# Mutants of a minibinder against bacterial thymidylate kinase

The binder covered a largely helical surface of bacterial thymidylate kinase, where a patch of leucine and aromatic side chains lay among arginines, acidic residues and several loops. This enzyme phosphorylates thymidine monophosphate.

Target sequence: MRRGLFITFEGPEGAGKTTVIRAVAEHLRQRGYNVVLTREPGGTPIGDQIRTVLLSPDNNAMHPETELLLFSAARAQHVRERILPALEEGAIVLCDRFADSTLAYQGYGRGLDLPALHAITQFATGGLTPDLTILLDIDPAQGLARRRAASAQGAEWNRIDNDELALHQRVREGYLRLAAENPERWVVVDASAPVDDVIAQVIAAIEEHLKKKA

Starting binder sequence (91 residues): HSPWRTMAKDYLFDEVEDMAYEFAEFAKKYIGVELTHEQAMKTSSFISEKYNYELDPLSSGEAIREWFEKNKDNKAFMDAVRDFLRKHILQ

The predicted pose of the binder on its target:
């Protein structure tokens, strides 16, 4: 059986990942592909329970190491229960965030030890690596502005807002470093462009990758 | 206001984007307005902030759609949504 294609989408808030993923899925389905849409953390019944723990407002005492390990546990379940079986059936898996989010956010953003994160990622994924990773890149100030504009009450600029911007600056730099370290796997797209242009660029990159695989 | 940790907020925003797509369809069907994505995002952010503790933030697009369907006859919810749209979105 021909293995399917594992495509991941990465990027900060306000980059438009959901819009792009939905458009890409529609395009591929119209081409006759079997498409599985999923996201992390979660994507399985066990992973969704882990997601509840990770995202609950009641759990703000969670240590960064606990948070990381829970993300990784959900990922381990997701890979084995959903992603790998879909790939073995020849599906194209479109995954909103994957292991590179952990490296970008917990590693570069939060300063957790990168060698440890790589080891945990290798263990959690069993060595599964995306065939293609789409980075929707946007200046963090612009991405946060889009998030604020989308909010009913918009976040107020203050010292807390500046710390959030600094975190997202490190996350963006982390993503760009990861992309530079593996350029054959990553495609960086300027997400500040009009959304239809972003979608067209992503579709073109995926179509090019599909030709190489065929 | 939000009691969530900073990192949780990052991942919850991805859910608000899914909610915006489901809300846009809901608004078209039950309120009779066609919203731009940006308008749907603002309204979904309002709904999430006001009612999010009643929505499982891990819900799929289908679960979000079902929650909206369950609330289409909820007068308090629909009045709050129409009022927000009138005051902040469609004017």
């Amino acid at each position: 059986m021909r293995r399917g294609l594992f495509i991941t989408f990465e990027g900060p808030e306000g980059a438009g990942k959901t819009t792009v993923i939905r458009a890409v899925a529609e395009h591929l389905r119209q081409r006759g592909y079997n498409v599985v849409l999923t996201r992390e953390p979660g994507g399985t019944p066990i992973g969704d329970q882990i997601r509840t723990v990770l995202l609950s407002p009641d759990n703000n005492a969670m240590h960064p190491e606990t948070e990381l390990l829970l993300f990784s546990a959900a990922r381990a379940q997701h890979v084995r229960e959903r992603i790998l079986p879909a790939l073995e059936e020849g599906a194209i898996v479109l995954c909103d965030r994957f292991a590179d989010s952990t490296l970008a956010y917990q590693g570069y953003g939060r300063g957790l030890d990168l060698p440890a994160l790589h080891a945990i990622t290798q263990f959690a994924t069993g060595g599964l690596t995306p065939d293609l990773t789409i980075l929707l890149d946007i200046d963090p100030a612009q991405g946060l502005a889009r998030r604020r504009a989308a909010s009913a009450q918009g976040a107020e600029w203050n010292r807390i807002d500046n710390d959030e911007l600094a975190l997202h600056q490190r996350v963006r730099e982390g993503y760009l470093r990861l992309a530079a370290e593996n350029p054959e796997r990553w495609v960086v797209v300027d997400a500040s462009a009009p959304v239809d242009d972003v979608i067209a660029q992503v579709i073109a990159a995926i179509e090019e990758h599909l030709k190489k695989k065929a | 206001h939000s009691p969530w940790r900073t990192m949780a907020k990052d991942y919850l925003f991805d859910e608000v984007e899914d909610m915006a797509y489901e809300f846009a369809e809901f608004a078209k069907k039950y309120i009779g307005v066609e919203l731009t994505h940006e308008q749907a995002m603002k309204t979904s952010s309002f709904i999430s902030e006001k009612y999010n503790y009643e929505l499982d933030p891990l819900s799929s697009g289908e679960a979000i759609r079902e929650w909206f369907e369950k609330n289409k006859d909820n007068k308090a919810f629909m009045d709050a949504v129409r009022d927000f749209l009138r005051k902040h979105i469609l004017q």

All structures and changes in binding described here were computed, and none was measured.

In the starting model, binder helix 1 supplied most of the interface. Its Met7, Tyr11 and Leu12 lay against a target patch that included Leu55, Phe71 and Tyr105, while its Asp14, Glu15, Asp18 and Glu22 paired with basic target residues. Binder helix 2 met the target at Ala150 to Ala152. Each mutant was made from, and compared with, the baseline, meaning the best design up to that point. Mutated residues always belong to the binder, and their contact partners to the target.

## Asp18Ser/Tyr21Trp/Leu58Gln

As a result of Asp18Ser/Tyr21Trp/Leu58Gln, predicted affinity decreased. In the baseline, Asp18 formed salt bridges with target Arg22 and Arg39, Tyr21 hydrogen-bonded to Thr19, and Leu58 rested against Asp48 and Arg51. The mutant could not be placed reliably on the target, and the loss could not be assigned to any one mutation.

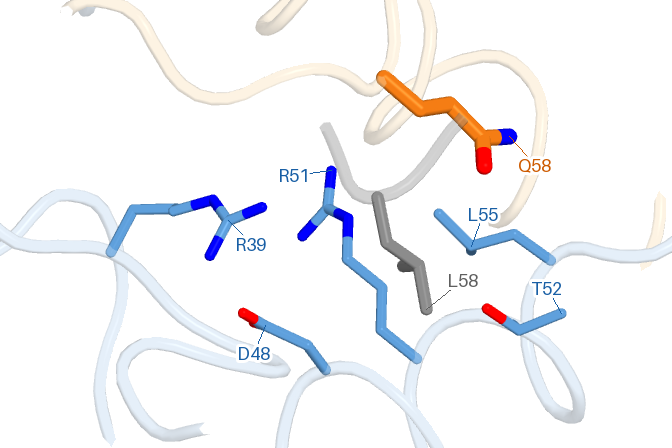
Leu58Gln near target Arg39, Asp48 and Arg51, with the old side chain in gray, the new one in orange and target residues in blue. These views use one predicted model apiece and draw its polar contacts as dashes; only those that persist from model to model count as bonds in the text.

## Asp18Leu

Asp18Leu alone weakened predicted affinity for the target. Leucine cannot form the salt bridges that aspartate had made with target Arg22 and Arg39, which may have mattered in this background. The mutant's binding mode was too uncertain to confirm that reading.

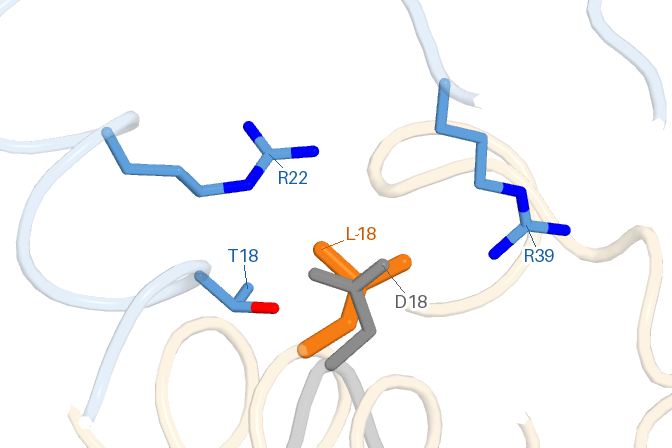
Asp18Leu beside target Thr18, Arg22 and Arg39.

## Asp14Thr/Tyr21Leu

Introduced into this binder, Asp14Thr/Tyr21Leu was a large setback for predicted binding. Asp14 had paired with target Lys17 and Arg97, and Tyr21 had lain across Thr18, Thr19 and Arg22. No dependable complex emerged. Removing both a paired charge and a hydrogen-bonding aromatic side chain was a plausible cause, although their effects were not separated.

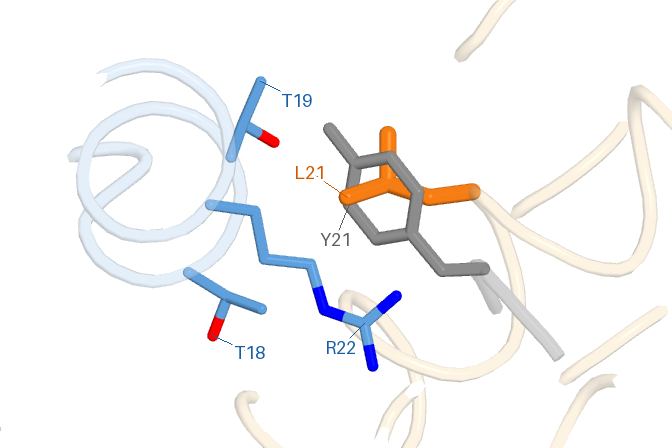
Tyr21Leu with target Thr18, Thr19 and Arg22.

## Tyr11Phe/Lys42Arg/Phe46Ile

Adding Tyr11Phe/Lys42Arg/Phe46Ile was predicted to make binding weaker. Tyr11 had sat among target Pro41, Leu55, Phe71 and Arg97. On helix 2, Lys42 had shared a backbone hydrogen bond with target Ala150, and Phe46 had only grazed Ala152. These mutations were fairly conservative, and without a trustworthy model of the complex the cause remained unclear.

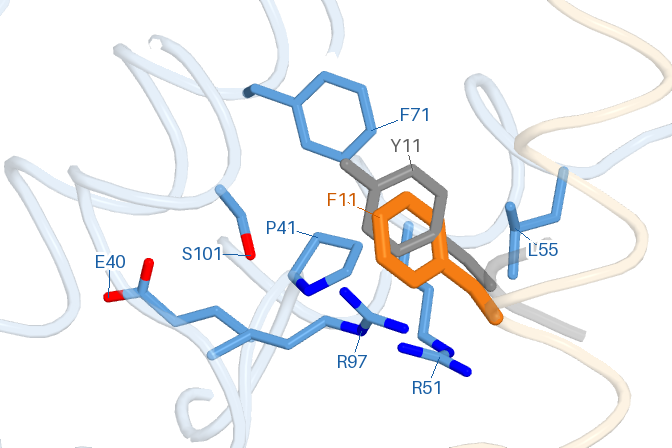
Tyr11Phe among target Pro41, Leu55, Phe71 and Arg97.

## Lys42Val/Glu49Gln/Leu58Gln

Lys42Val/Glu49Gln/Leu58Gln amounted to a large downgrade in computed binding. Lys42 had contacted target Ala150 and Leu58 had contacted Arg39, Asp48 and Arg51, whereas Glu49 had no consistent partner. Valine is a poor helix former and may have disturbed helix 2, but the mutant's position on the target was unresolved.

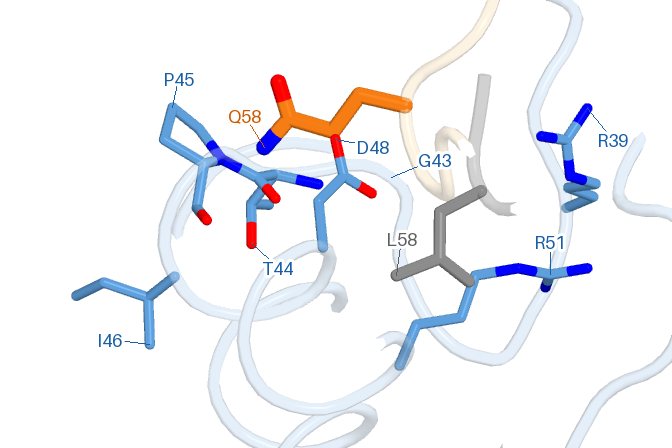
Leu58Gln near target Arg39, Asp48 and Arg51, with the mutant superimposed on the earlier design's pose.

## Met7Arg/Asp10His/Ser60Asp

With Met7Arg/Asp10His/Ser60Asp, predicted affinity fell sharply. Met7 had packed against target Tyr105, Gln106 and Arg110, Asp10 had paired with Arg147, and the loop residue Ser60 had brushed Arg39. An arginine at position 7 might have been repelled by target Arg110, although no reliable structure was available to support this.

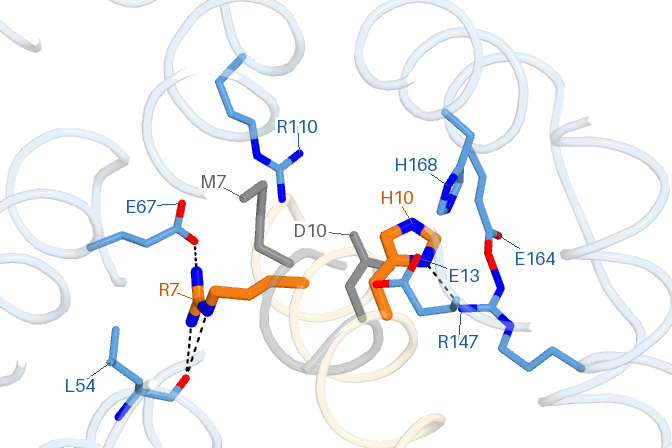
Asp10His and Met7Arg with target Glu13, Glu67, Arg110, Arg147 and His168.

## Asp56Ile

Asp56Ile greatly improved predicted affinity for the target. At the end of helix 2, the aspartate had scarcely reached target Thr52. Isoleucine packed against Arg51, Thr52 and Leu55, and its backbone hydrogen-bonded to Arg51. The gain probably came from replacing an unpaired charge with a nonpolar side chain able to cover this surface.

Nearby, binder Tyr53 engaged target Asp58 and binder Pro57 met target Asp48. Binder Asp10 lost both its salt bridge to target Arg147 and its unfavorable proximity to Glu164. This mutant replaced the starting design as the baseline.

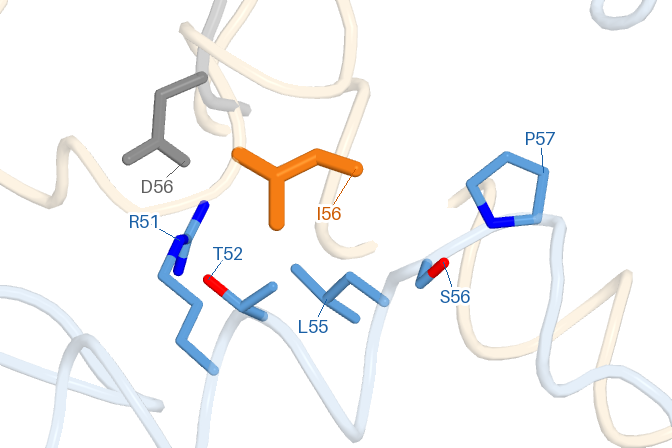
Asp56Ile beside target Arg51, Thr52 and Leu55.

## Asp18Leu/Ser48Leu/Asn52Ile

Introduced into the new baseline, Asp18Leu/Ser48Leu/Asn52Ile was an improvement for modelled binding. Leu18 exchanged the salt bridges to target Arg22 and Arg39 for packing against Arg39. On helix 2, Leu48 had no stable partner, and Ile52, like the asparagine before it, only skimmed target Pro57. Elsewhere, binder Trp4 gained contact with target Pro57 and Trp157, and binder Ser2 bonded to the backbone of target Glu156.

Because Asp18Leu alone had been unfavorable in the starting design, the benefit may have come from the helix 2 mutations or depended on Ile56. The direct contacts did not settle this. All three mutations were carried forward.

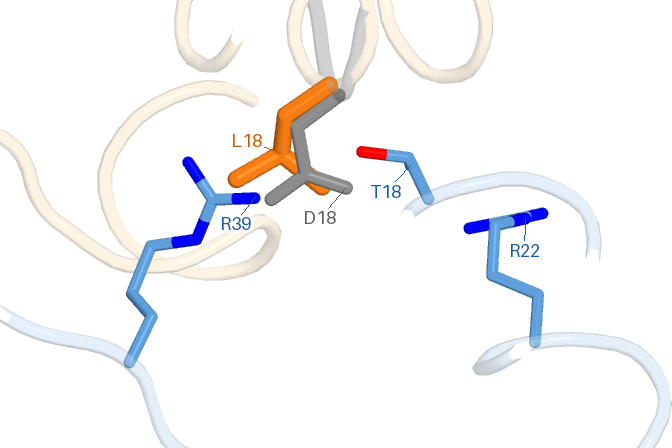
Asp18Leu with target Thr18, Arg22 and Arg39.

## Phe13Gly/Glu17Ser/Leu18Arg

Adding Phe13Gly/Glu17Ser/Leu18Arg was expected to make binding much weaker. Phe13 had lain against target Glu13, Gly14, Arg147, Ala150 and Trp157, Glu17 had hydrogen-bonded to Thr18, and Leu18 had touched Arg39. The mutant had no well-defined placement. Loss of the ring, a glycine within helix 1 and a positive charge near target Arg39 could each have contributed.

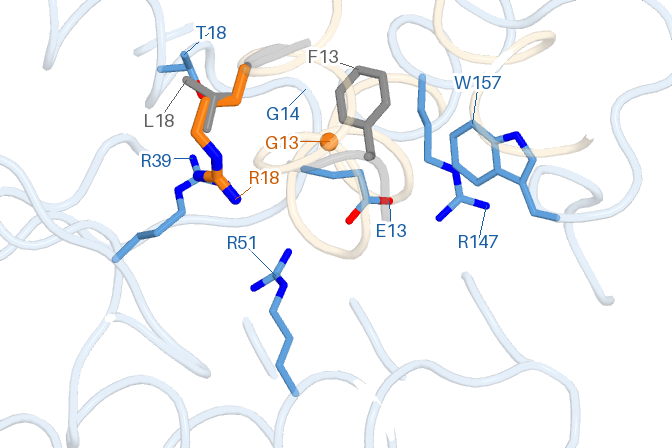
Phe13Gly and Leu18Arg near target Glu13, Arg39, Arg147 and Trp157, with the mutant superimposed on the earlier design's pose.

## Pro3Arg/Thr6Pro/Phe13Tyr

Pro3Arg/Thr6Pro/Phe13Tyr could be regarded as neutral for predicted binding. In the N-terminal loop, Arg3 formed a salt bridge with target Glu156, which proline had hardly reached. Pro6 kept the threonine's contacts with Glu164 and Leu167, and Tyr13 kept most of the phenylalanine's. Binder Ser2 and Ala8 lost contacts, perhaps offsetting the new ion pair. The baseline was retained.

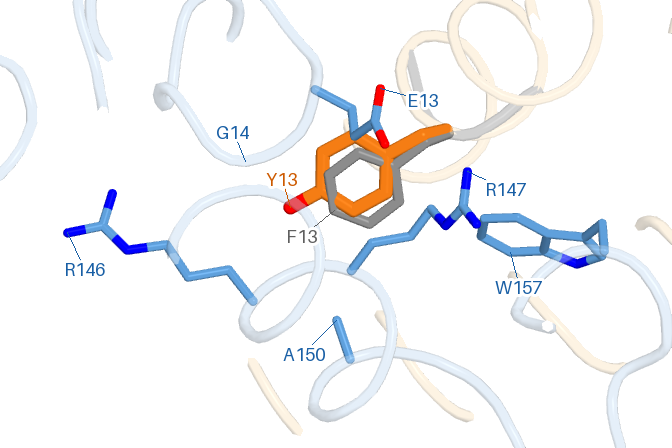
Phe13Tyr among target Glu13, Gly14, Arg147 and Trp157.

## Thr6Asn/Ser45Leu/Ser59His

As a result of Thr6Asn/Ser45Leu/Ser59His, computed affinity decreased. Asn6 lost contact with target Leu167, and Leu45 on helix 2 lacked the serine's hydrogen bonds to Trp157 and the Ala152 backbone. In the following loop, His59 kept a hydrogen bond to target Asp48 and gained others to Arg39 and Arg82, but gave up the one to Gly43. The losses apparently outweighed the gains, though no single mutation could be blamed.

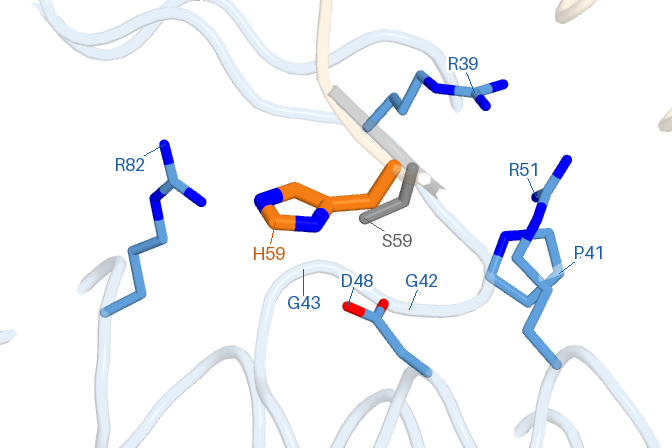
Ser59His near target Arg39, Gly43, Asp48 and Arg82.

## Ala8Ile/Leu58Pro

Ala8Ile/Leu58Pro weakened predicted affinity for the target. Ile8 touched target Leu55 as alanine had, and Pro58 gained a backbone hydrogen bond to Arg39 where leucine had only grazed Arg51. These local contacts did not explain the result. Binder Ser2 lost its bond to target Glu156 and binder Lys9 its salt bridge to Asp161, possibly reflecting a shift in fit.

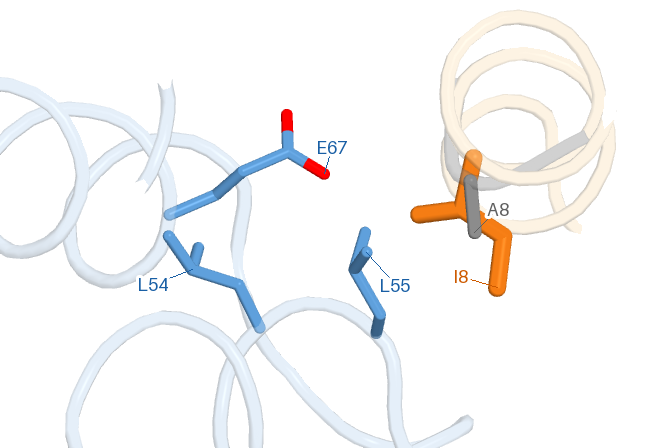
Ala8Ile beside target Leu54, Leu55 and Glu67.

## Lys9Gln

Introduced alone, Lys9Gln was a neutral change for predicted binding and was not kept. The helix 1 lysine had formed salt bridges with target Asp161 and Glu164 while lying close to the positively charged Arg147. Glutamine hydrogen-bonded to the backbone of target Trp157 and Arg159. Removing attraction and repulsion together may have left the balance unchanged.

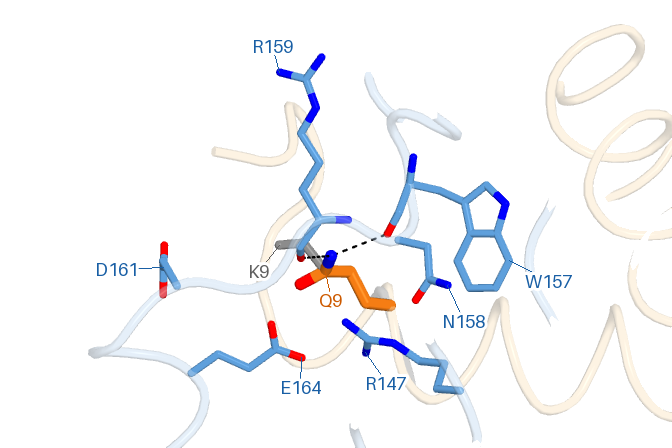
Lys9Gln with target Arg147, Trp157, Arg159, Asp161 and Glu164.

## Thr6Tyr/Glu49Met

Adding Thr6Tyr/Glu49Met was predicted to make little difference to binding. Tyr6 retained contact with target Glu164 and Leu167 and extended to Asp161 and Asp163. Met49 gave up the glutamate's packing against target Ala155 and Trp157 and its hydrogen bond to the Glu156 backbone. A gain on helix 1 may have cancelled a loss on helix 2, and neither mutation was adopted.

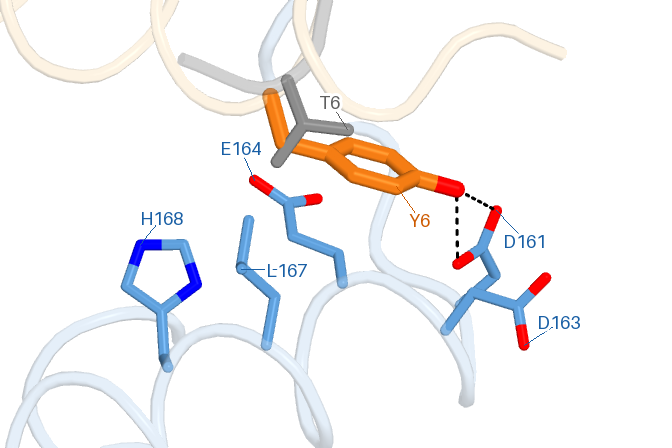
Thr6Tyr near target Asp161, Asp163, Glu164 and Leu167.

## Met7Trp

Met7Trp amounted to a neutral mutation for modelled binding. Methionine had lain against target Glu67 and Tyr105. Tryptophan kept both contacts, reached Phe71 and Arg110, and hydrogen-bonded to Glu67, but neighboring binder Ala8 lost contact with target Leu55. Accommodating the larger ring may have cost as much as it provided. The baseline stood.

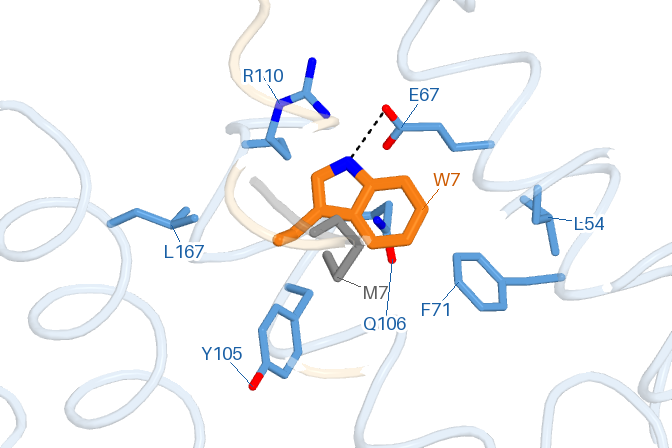
Met7Trp among target Glu67, Phe71, Tyr105 and Arg110.

## Ser2Glu/Thr6Gln/Asp10Ser

With Ser2Glu/Thr6Gln/Asp10Ser, predicted affinity held roughly steady. In this baseline, Asp10 paired with target Arg147 but also lay near the acidic Glu13 and Glu164. Ser10 removed that charge and hydrogen-bonded to Glu13 and His168, while Gln6 packed much as threonine had. Glu2 lost the serine's bond to target Glu156 and approached Asp161, so one repulsion may have replaced another. The mutations were not carried forward.

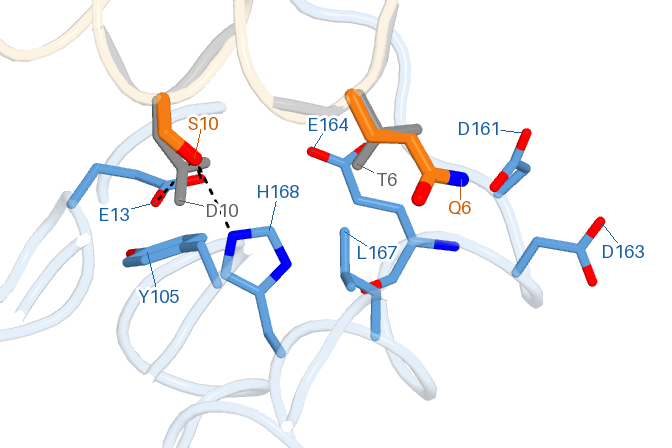
Asp10Ser and Thr6Gln with target Glu13, Tyr105, Glu164, Leu167 and His168.

## Arg5Ser/Asp10Ala

Arg5Ser/Asp10Ala improved predicted affinity for the target. Just before helix 1, Arg5 had contacted target Leu54, Asn60 and Met62 and paired with Glu67, but lay near Arg110. Ser5 simply hydrogen-bonded to Glu67. Ala10 kept only its packing against target Tyr105, and binder Thr6 now met Tyr105 and His168.

Each mutation removed a charge from beside a like charge, which may have been worth more than the lost salt bridges. Neither was tested alone, and the mutant containing Asp10Ser had shown no net gain. Both entered the baseline.

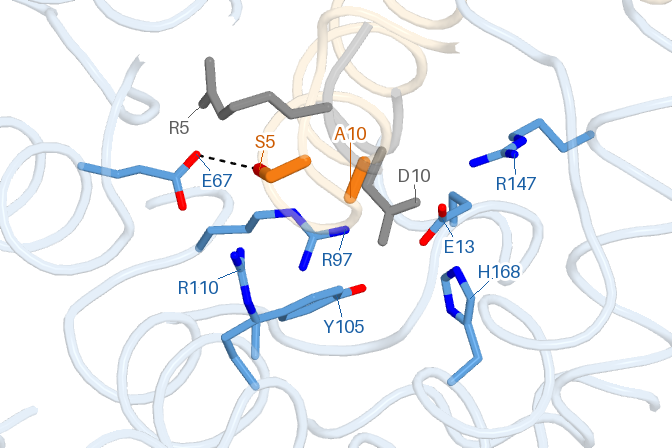
Asp10Ala and Arg5Ser with target Glu13, Glu67, Tyr105, Arg110 and Arg147.

## Phe13Tyr

Introduced by itself, Phe13Tyr was a neutral change for computed binding and was not adopted. The ring still lay against target Glu13, Arg147 and Trp157, exchanging contact with Ala150 for Gly14. The site appeared to accept either aromatic residue, with no evident benefit from the hydroxyl.

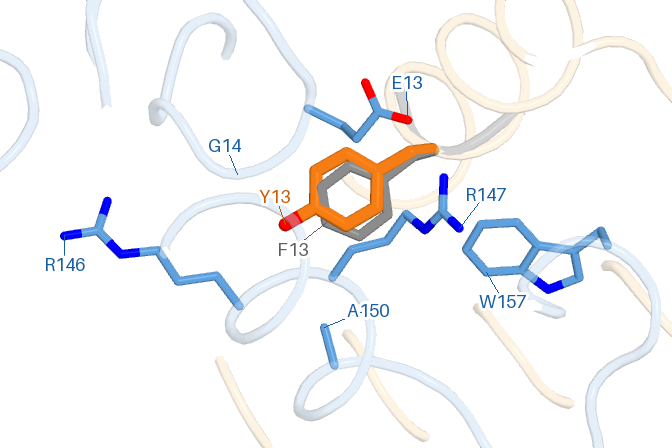
Phe13Tyr beside target Glu13, Gly14, Arg147, Ala150 and Trp157.

## The best design

The best design carried Arg5Ser/Asp10Ala/Asp18Leu/Ser48Leu/Asn52Ile/Asp56Ile and was predicted to bind far better than the starting binder, with a confidently modelled interface.

Final sequence: HSPWSTMAKAYLFDEVELMAYEFAEFAKKYIGVELTHEQAMKTSSFILEKYIYELIPLSSGEAIREWFEKNKDNKAFMDAVRDFLRKHILQ

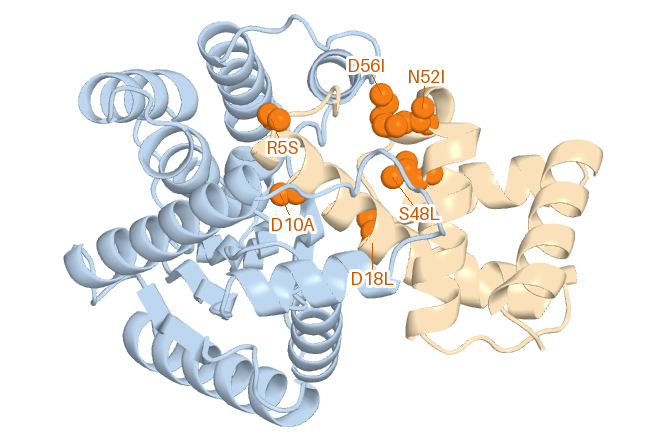
The whole final complex, with the target in pale blue, the binder in pale orange and side chains that differ from the start as orange spheres.

## What the predictions favored

The predictions favored nonpolar coverage of the target around Thr52 and Leu55. Isoleucine in place of aspartate at binder position 56 was the only gain traced to a single mutation. Helix 1 carried most of the remaining interface, with Met7 and Tyr11 against target Phe71, Leu12 against Leu55, and an aromatic residue at position 13 against Arg147 and Trp157. Larger side chains at positions 7 and 13 brought no advantage.

The favored polar contacts joined binder Asp14 to target Lys17 and Arg97, and binder Glu15 to target Arg39 and Arg51. Binder Tyr21, Ser45 and Ser59 added hydrogen bonds. Support for these positions came from modelled contacts and, except for Glu15, from combined mutants, so their individual weights remained uncertain. Where the target presented mixed charges, opposite binder positions 5 and 10, a pair of small uncharged residues was preferred.

The predictions argued against combinations that stripped the ring from binder position 13, the charge from position 14 or the hydroxyls from positions 45 and 59, or that placed arginine at position 7 or 18 near target arginines. An added salt bridge or bulkier side chain was not enough in itself, and its predicted value appeared to depend on neighboring charges and on the contacts it displaced.